Biochemist: How does a binder grip a surface where greasy side chains lie among charged ones, which are costly to strip of water? The target is a DUF35 domain-containing protein from Rhodococcus, and the binder is a 93-residue minibinder.

The target sequence is: MSTDTLDLPPLRDDLFTTEPFALIGSACPQGHVSFPAREFCPRCYTDDVHTVELPHDGTLESFTTVHQAPPGFTVPYQLGFVRLDGPVVLLSRLQFPPGLSPQIGQQVQLAADETTIDGQPHLSFAFVPKEQS

The starting binder is: DMSDDYKILAESKYNKKLRVKMVVAVSKITGYEYLVVFVIDKNGDYDVNLYLVRKDDRPQFGKLVPEDSDEFYEAVDAVENFLDKQGVIKKRN

Modelled complex:
């Protein structure tokens, strides 16, 4: 992804930072992490939470491939749950190259992505395969 | 009857290690896409969460649908019926 992608207006203001590109979650004093960031901890019911940057690397825990979508959407596309050290499990689009299928337990990494809303490009995010030697 | 208002778009293989089953469904009435996540414990009981995945052309990044909403009851009921017919879960009342 180029720096021009990072200059796009974000899909939501509270999802990520751009220097460096990272997702923003929330954490409570007990160490429970949420993404997107929340104003309270859903485990503790406390509003004593603060924002945290999330790690870039994660493990693909579950995924599904959607073969049918409303007109105007590209199919097939993939959704998955990614576990990051936090710990936190978050829902993401997956961007895998043609011919490469996701596998449960696979290492993935955060990437900036672009999505179009009402004809205007916005900065978004996805998880991509983590290349490994 | 709620099953008639939803179309199942995808389902994951059951992940035995995590005890997770995922189903993607779309409302025939609103066109909204949902991810329904079942976490099935060792006794066969399950918890379910409903996530709004897409509203119109705008992605929703894990927006949890409140469990006390009509939206939750309707979407989850439809997917529970689907999985019960397949023998994946035993639908609870």
């Amino acid at each position: 992804m180029s720096t021009d992608t990072l200059d796009l207006p974000p899909l939501r203001d509270d999802l990520f930072t751009t220097e460096p590109f990272a997702l923003i979650g929330s954490a409570c004093p007990q160490g429970h992490v949420s993404f997107p960031a929340r104003e309270f901890c859903p485990r503790c019911y406390t509003d004593d939470v603060h924002t945290v940057e999330l790690p870039h690397d994660g493990t693909l825990e579950s995924f599904t491939t959607v073969h049918q979508a409303p007109p105007g959407f590209t199919v097939p596309y993939q959704l998955g749950f990614v576990r990051l050290d936090g710990p936190v499990v978050l829902l993401s689009r997956l961007q895998f190259p043609p011919g490469l299928s996701p596998q449960i337990g696979q290492q993935v990494q955060l990437a900036a992505d672009e999505t179009t809303i009402d004809g205007q490009p916005h900065l978004s995010f996805a998880f991509v395969p983590k290349e490994q030697s | 009857d709620m099953s008639d208002d939803y179309k199942i778009l995808a389902e994951s293989k059951y992940n035995k290690k995590l005890r997770v089953k995922m189903v993607v469904a779309v409302s025939k009435i609103t066109g909204y896409e949902y991810l329904v996540v079942f976490v099935i414990d060792k006794n066969g009981d399950y918890d379910v969460n409903l996530y709004l995945v897409r509203k119109d052309d705008r992605p929703q990044f894990g927006k949890l649908v409140p469990e006390d909403s009509d939206e939750f009851y309707e979407a989850v009921d439809a997917v529970e019926n689907f999985l019960d017919k397949q023998g994946v879960i035993k639908k609870r009342n």

Structural biologist: Every structure and binding outcome here is computed from a modeled interface, not measured. Each candidate is built on the best so far, the working design, and compared with it.

Biochemist: Is F to S at binder position 61 expected to keep, gain or lose binding?

Structural biologist: The start has no reliable pose, so F61 has no assignable partners. Likely to lose binding. The candidate's placement is also uncertain, so contacts cannot explain it.

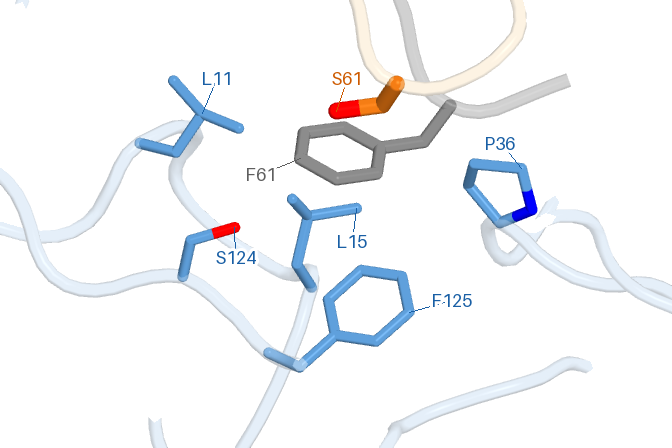
F to S at position 61, with the old side chain gray, the new one orange, and target residues including L11, L15 and F125 blue. These views use one predicted model apiece and draw its polar contacts as dashes; the description keeps to bonds found in a majority of the models.

Biochemist: How's binding affected by V to A at position 24, in strand 2, also without known partners?

Structural biologist: Negatively, by prediction. There is still no trustworthy pose to interpret.

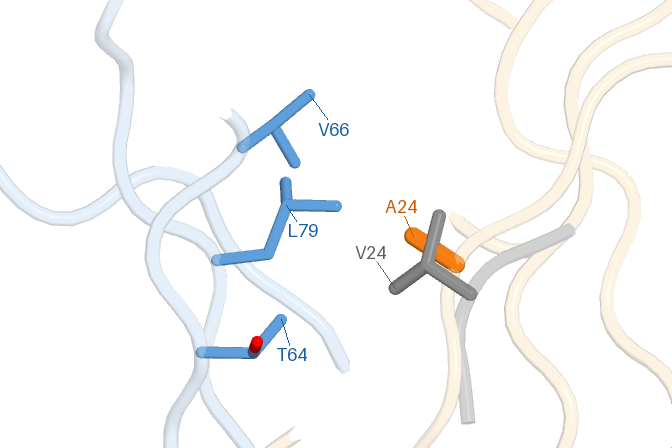
V to A at position 24, with target T64, V66 and L79.

Biochemist: Consider V to R at position 37, in strand 3 of the same unplaced binder. Does it raise, lower or preserve binding?

Structural biologist: Raises it greatly, in the model, and this becomes the working design. A credible pose emerges, with R37 against target F81. Arginine's long hydrocarbon stem may cover the ring while its charge stays exposed.

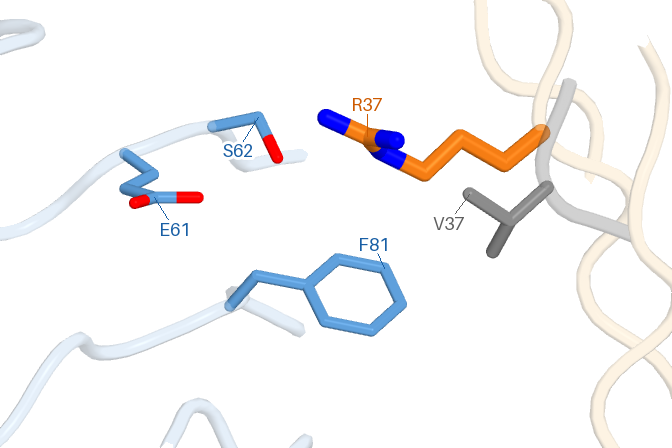
V to R at position 37, with target E61, S62 and F81.

Biochemist: Loop residue D56 grazes target F73. What is expected of D to G at position 56?

Structural biologist: Likely to keep binding, and it isn't adopted. Glycine has no lasting contact, suggesting that the aspartate contributes little.

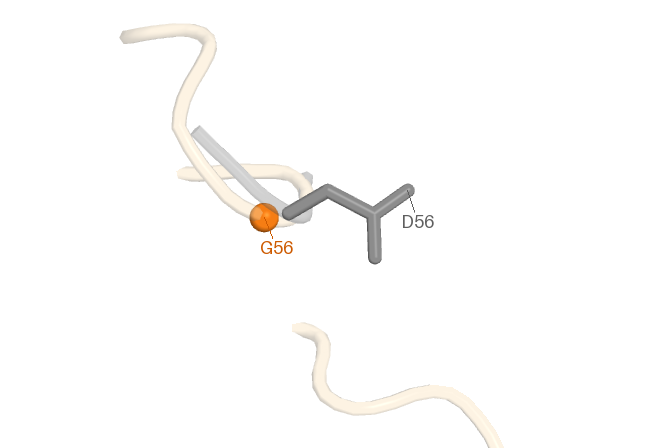
D to G at position 56, with no target residue close enough to draw.

Biochemist: In strand 4, R54 rests on target P70 and F73. How's binding affected by R to E at position 54?

Structural biologist: Negatively, the prediction says. Glutamate loses those contacts and the pose shifts, gaining target T64 and E61 while giving up contacts with I117 and D118. A shorter, acidic side chain probably suits those nonpolar rings poorly.

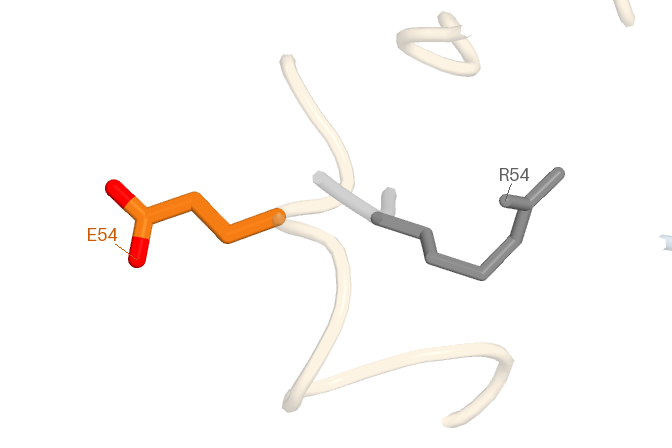
R to E at position 54, with the old binder laid onto the new pose and no target residue close enough to draw.

Biochemist: Consider E to V at position 33 with D to Y at position 57. In strand 3, E33 hydrogen-bonds to target Y77. Loop residue D57 touches target F73 and I117 and bonds to the backbone of D118, near its like charge.

Structural biologist: The pair lowers predicted binding. V33 meets target P70, and Y57 meets P71 and G72. The lost hydrogen bonds may matter, but neither substitution can be blamed alone.

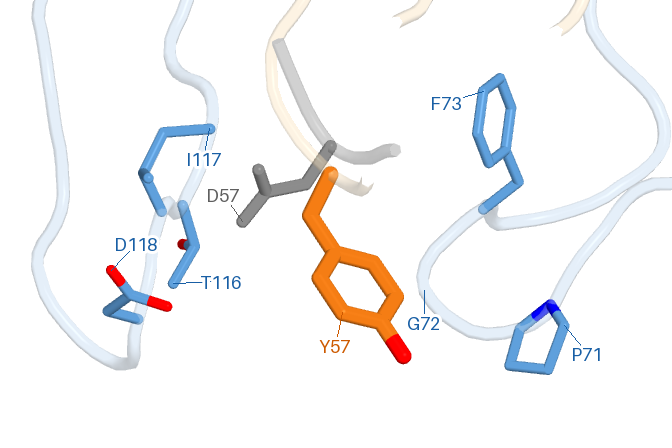
D to Y at position 57, with target P71, G72, F73, I117 and D118.

Biochemist: Would D to E at position 56, at the edge of target F73, keep, gain or lose binding?

Structural biologist: It is expected to keep it, and D56 stays. Glutamate also just brushes that ring, so the extra length apparently adds nothing.

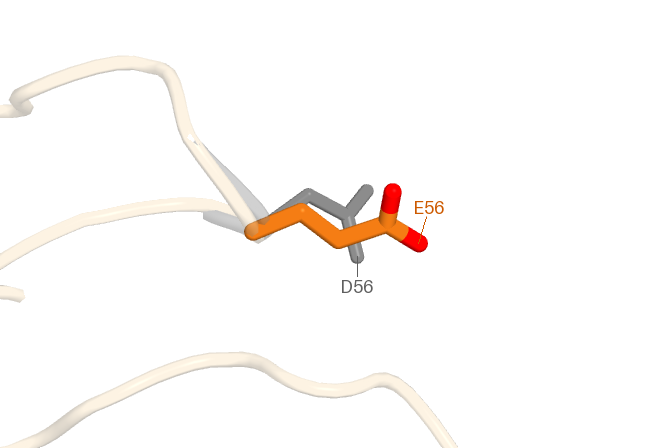
D to E at position 56, with no target residue within drawing range.

Biochemist: Y51, in strand 4, lies against target F81. How's binding affected by Y to I at position 51?

Structural biologist: Negatively, as modeled, despite new polar contacts elsewhere. Isoleucine still reaches target F81, but an aromatic ring may fit it better than a branched chain.

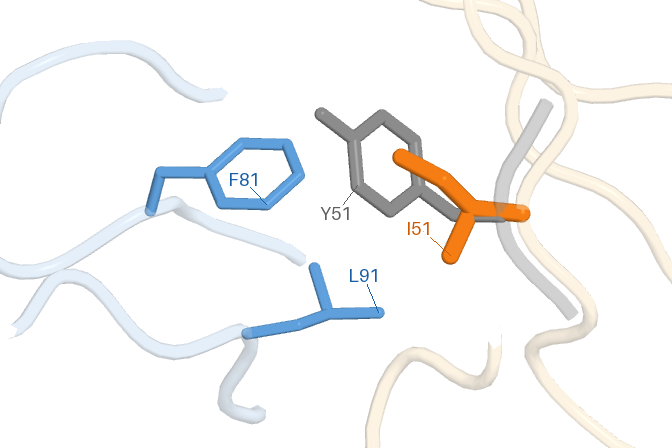
Y to I at position 51, with target F81 and L91.

Biochemist: Consider F to T at position 61. This loop phenylalanine now nestles among target L11, L15, P36 and F125. Does binding rise, fall or hold?

Structural biologist: It is predicted to fall sharply. Threonine keeps target L15 and F125 and hydrogen-bonds to R12, but loses L11 and P36. This hydrophobic patch seems to need a large nonpolar partner.

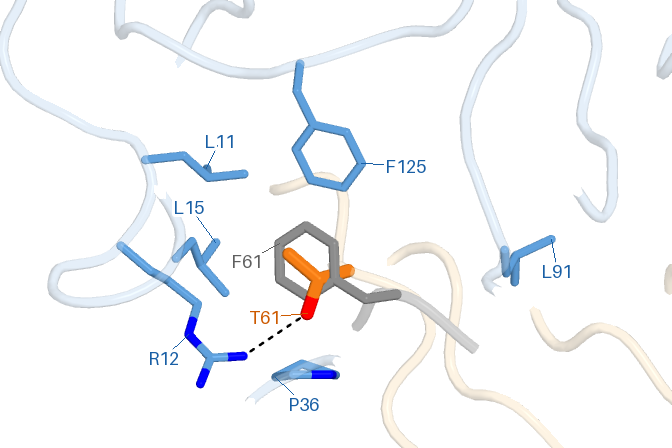
F to T at position 61, with target L11, R12, L15, P36 and F125.

Biochemist: Loop residue R58 touches target I117 and forms a salt bridge with D118. What is expected of R to F at position 58?

Structural biologist: Likely to lose binding. Phenylalanine retains the packing but cannot pair charges, a plausible cause.

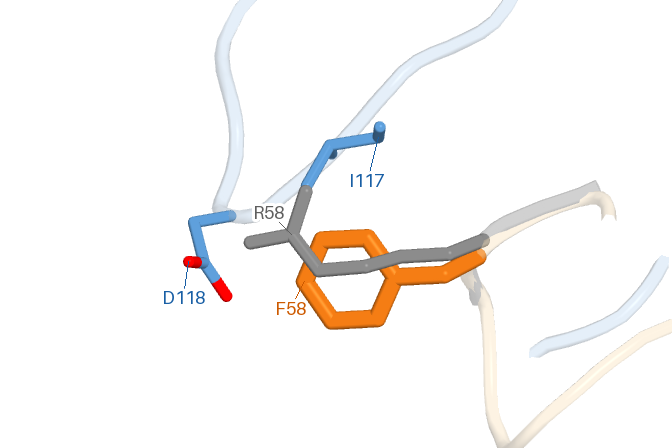
R to F at position 58, with target I117 and D118.

Biochemist: How's binding affected by R to F at position 54, where arginine meets target P70 and F73?

Structural biologist: Positively, by prediction, and F54 joins the working design. It keeps both partners and adds target A69 and Y77, while binder E11 gains a backbone hydrogen bond to target T64. A ring probably complements this proline and aromatic cluster better than either charged residue.

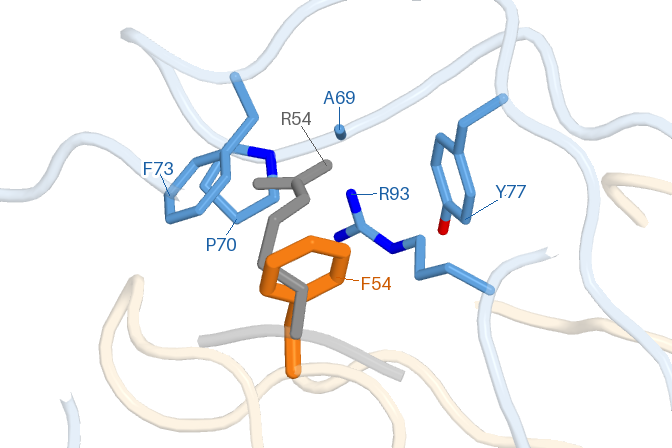
R to F at position 54, with target A69, P70, F73 and Y77.

Biochemist: Consider V to I at position 26, in strand 2, where valine skims target Q68. Does it raise, lower or preserve binding?

Structural biologist: Preserves it, in the model. Isoleucine's contact is just as marginal, and V26 stays.

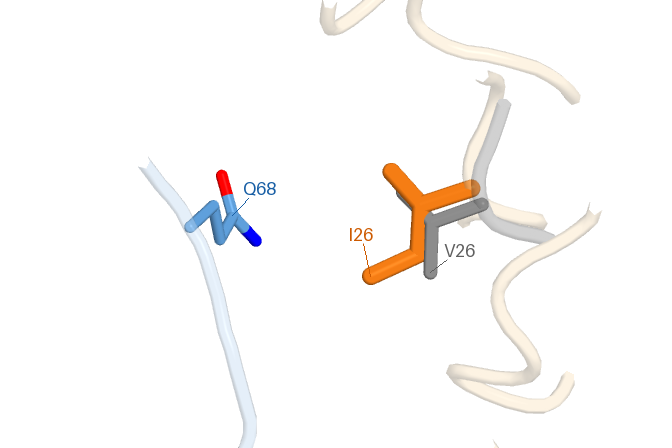
V to I at position 26, with target Q68.

Biochemist: D57 now leans on target P70. Is D to G at position 57 expected to keep binding?

Structural biologist: Likely to keep it, without being adopted. Glycine grazes target P70 and F73, and binder R58 loses its salt bridge, so that bridge seems dispensable in this setting.

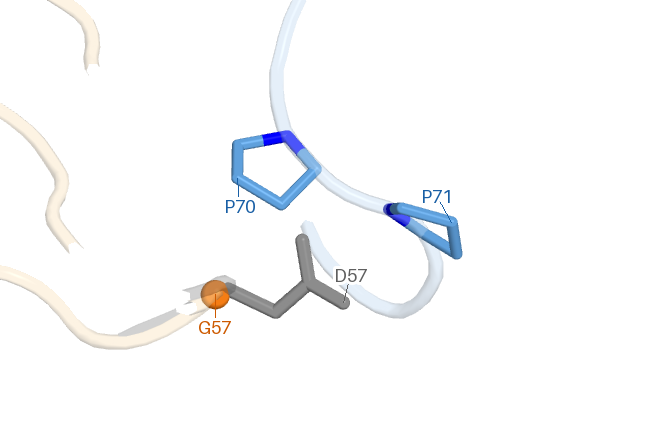
D to G at position 57, with target P70 and P71.

Biochemist: V20, in strand 2, contacts target E61. How's binding affected by V to S at position 20?

Structural biologist: It isn't, really, as computed. Serine hydrogen-bonds to that glutamate, perhaps an even trade for the packing. V20 remains.

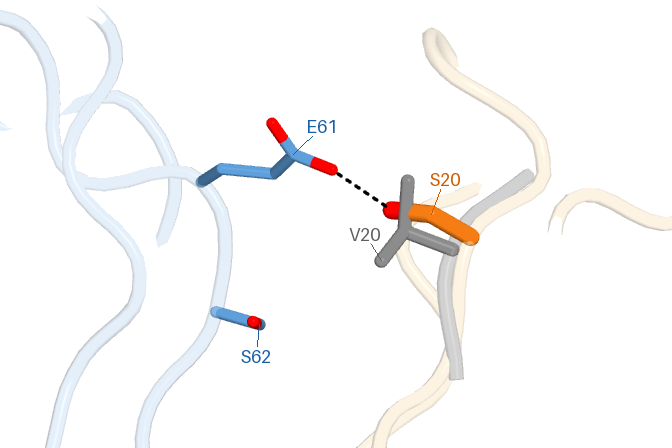
V to S at position 20, with target E61 and S62.

Biochemist: Consider D to N at position 68, a loop site that just reaches target Y45. Does binding change?

Structural biologist: Predicted binding is preserved. Asparagine finds no stable partner, suggesting a peripheral site, and it isn't carried forward.

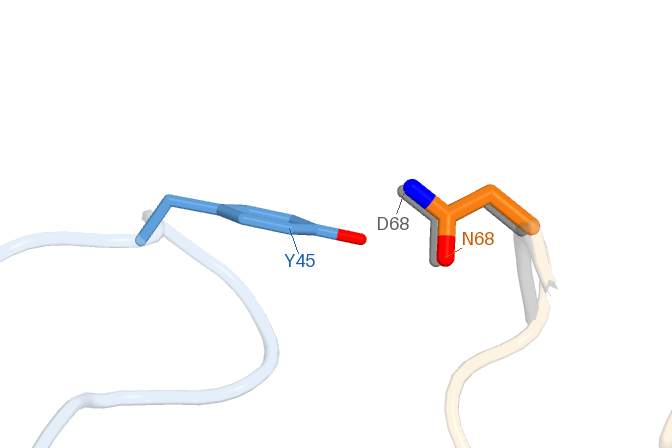
D to N at position 68, with target Y45.

Biochemist: L9, in strand 1, sits against target V66 and Q68. Is L to Q at position 9 expected to keep, gain or lose binding?

Structural biologist: Likely to lose it. Glutamine hydrogen-bonds to target Q68 but leaves V66, and binder K7 loses its own bond to Q68. The exchange of bonds probably leaves the lost nonpolar contact uncompensated.

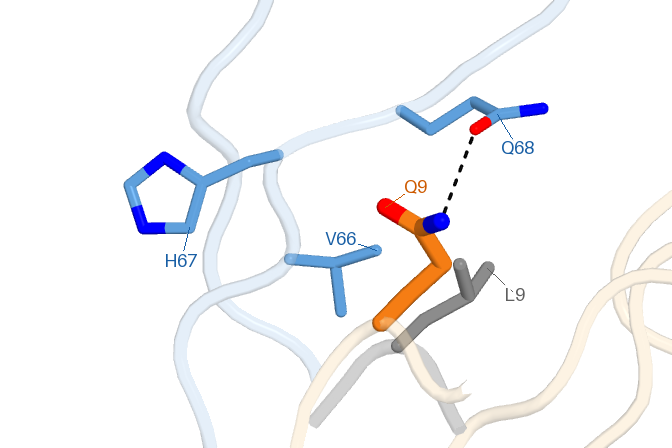
L to Q at position 9, with target V66, H67 and Q68.

Biochemist: Loop residue L64 touches target P42 and makes a backbone hydrogen bond to target R38. How's binding affected by L to F at position 64?

Structural biologist: Hardly at all, by prediction. Phenylalanine lies against that arginine instead, apparently a comparable arrangement. L64 stays.

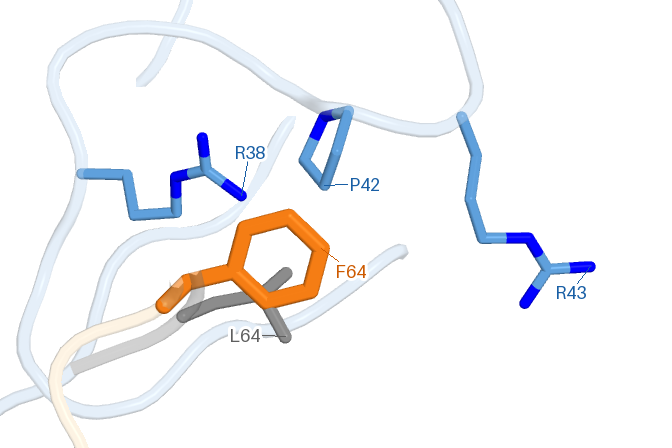
L to F at position 64, with target R38, P42 and R43.

Biochemist: Consider R to V at position 37. The arginine now touches target F81 and forms a salt bridge with target E61, though near positive R83. Does binding rise, fall or hold?

Structural biologist: Falls, in the model. Valine keeps target F81 but loses the bridge, suggesting that arginine's reach and charge outweigh the nearby repulsion.

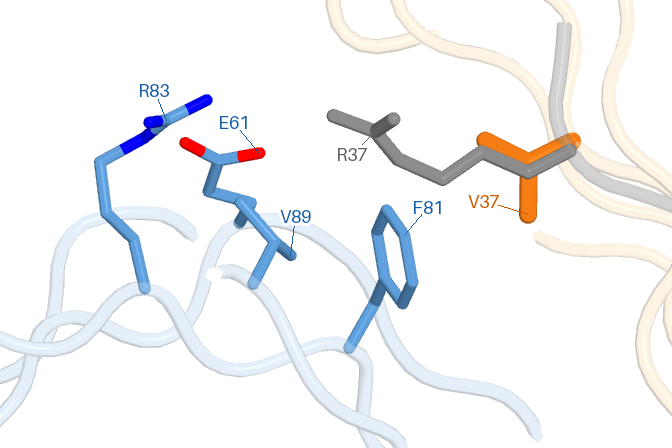
R to V at position 37, with target E61, F81, R83 and V89.

Biochemist: In strand 3, L35 contacts target F81 and L91, while V36 has no consistent partner. What is expected of L to A at position 35 with V to A at position 36?

Structural biologist: Likely to gain binding, by a large margin, and both are kept. A35 retains both partners and A36 grazes target F81. Binder M22 gains target G80, and binder N15 hydrogen-bonds to the backbone of target E61. Smaller side chains may let the sheet settle closer, though neither substitution can take the credit alone.

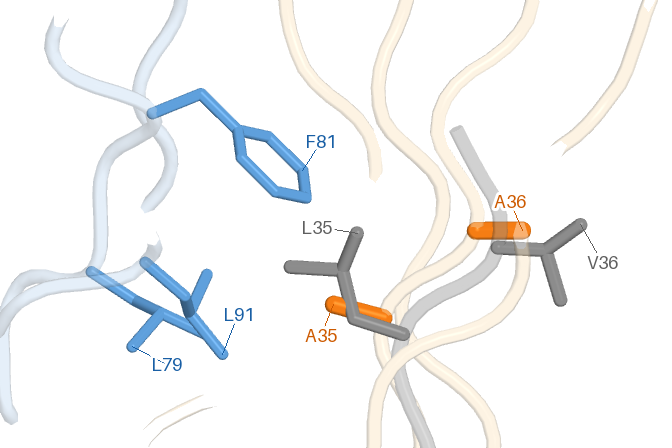
L to A at position 35 and V to A at position 36, with target L79, F81 and L91.

Biochemist: Which design is best overall?

Structural biologist: That last candidate, carrying A35, A36, R37 and F54. It has a confidently modeled interface and ranks far above the start.

Its sequence is: DMSDDYKILAESKYNKKLRVKMVVAVSKITGYEYAARFVIDKNGDYDVNLYLVFKDDRPQFGKLVPEDSDEFYEAVDAVENFLDKQGVIKKRN

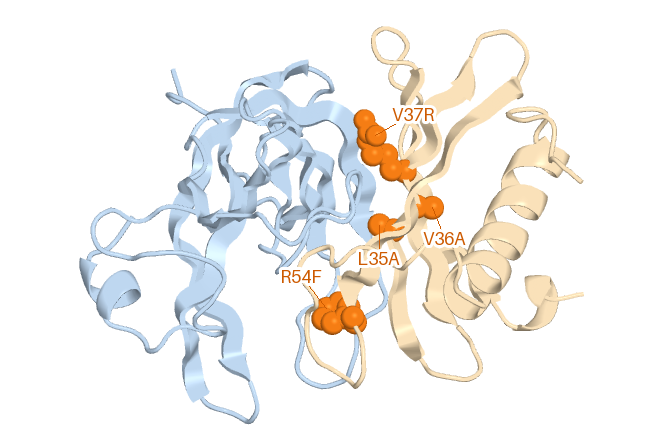
The whole final complex, with the target pale blue, the binder pale orange and side chains that differ from the start as orange spheres.

Biochemist: So what does this target want from a binder?

Structural biologist: The predictions favor aromatic rings on its nonpolar patches: binder F61 against target L11, L15 and F125, binder F54 against target A69, P70, F73 and Y77, and binder Y51 against target F81. They also favor leucine at 9 beside target V66, and alanines at 35 and 36, taken together. Where an acid borders nonpolar surface, they prefer arginine: at 37 for target E61 and F81, and, less decisively, at 58 for target I117 and D118.

Binder positions 20, 26, 56, 64 and 68 tolerate the substitutions tried, as 57 does glycine. The predictions argue against small polar residues at 61, glutamate at 54, glutamine at 9, isoleucine at 51, valine at 37, phenylalanine at 58, V33 combined with Y57 and, without a structural explanation, alanine at 24.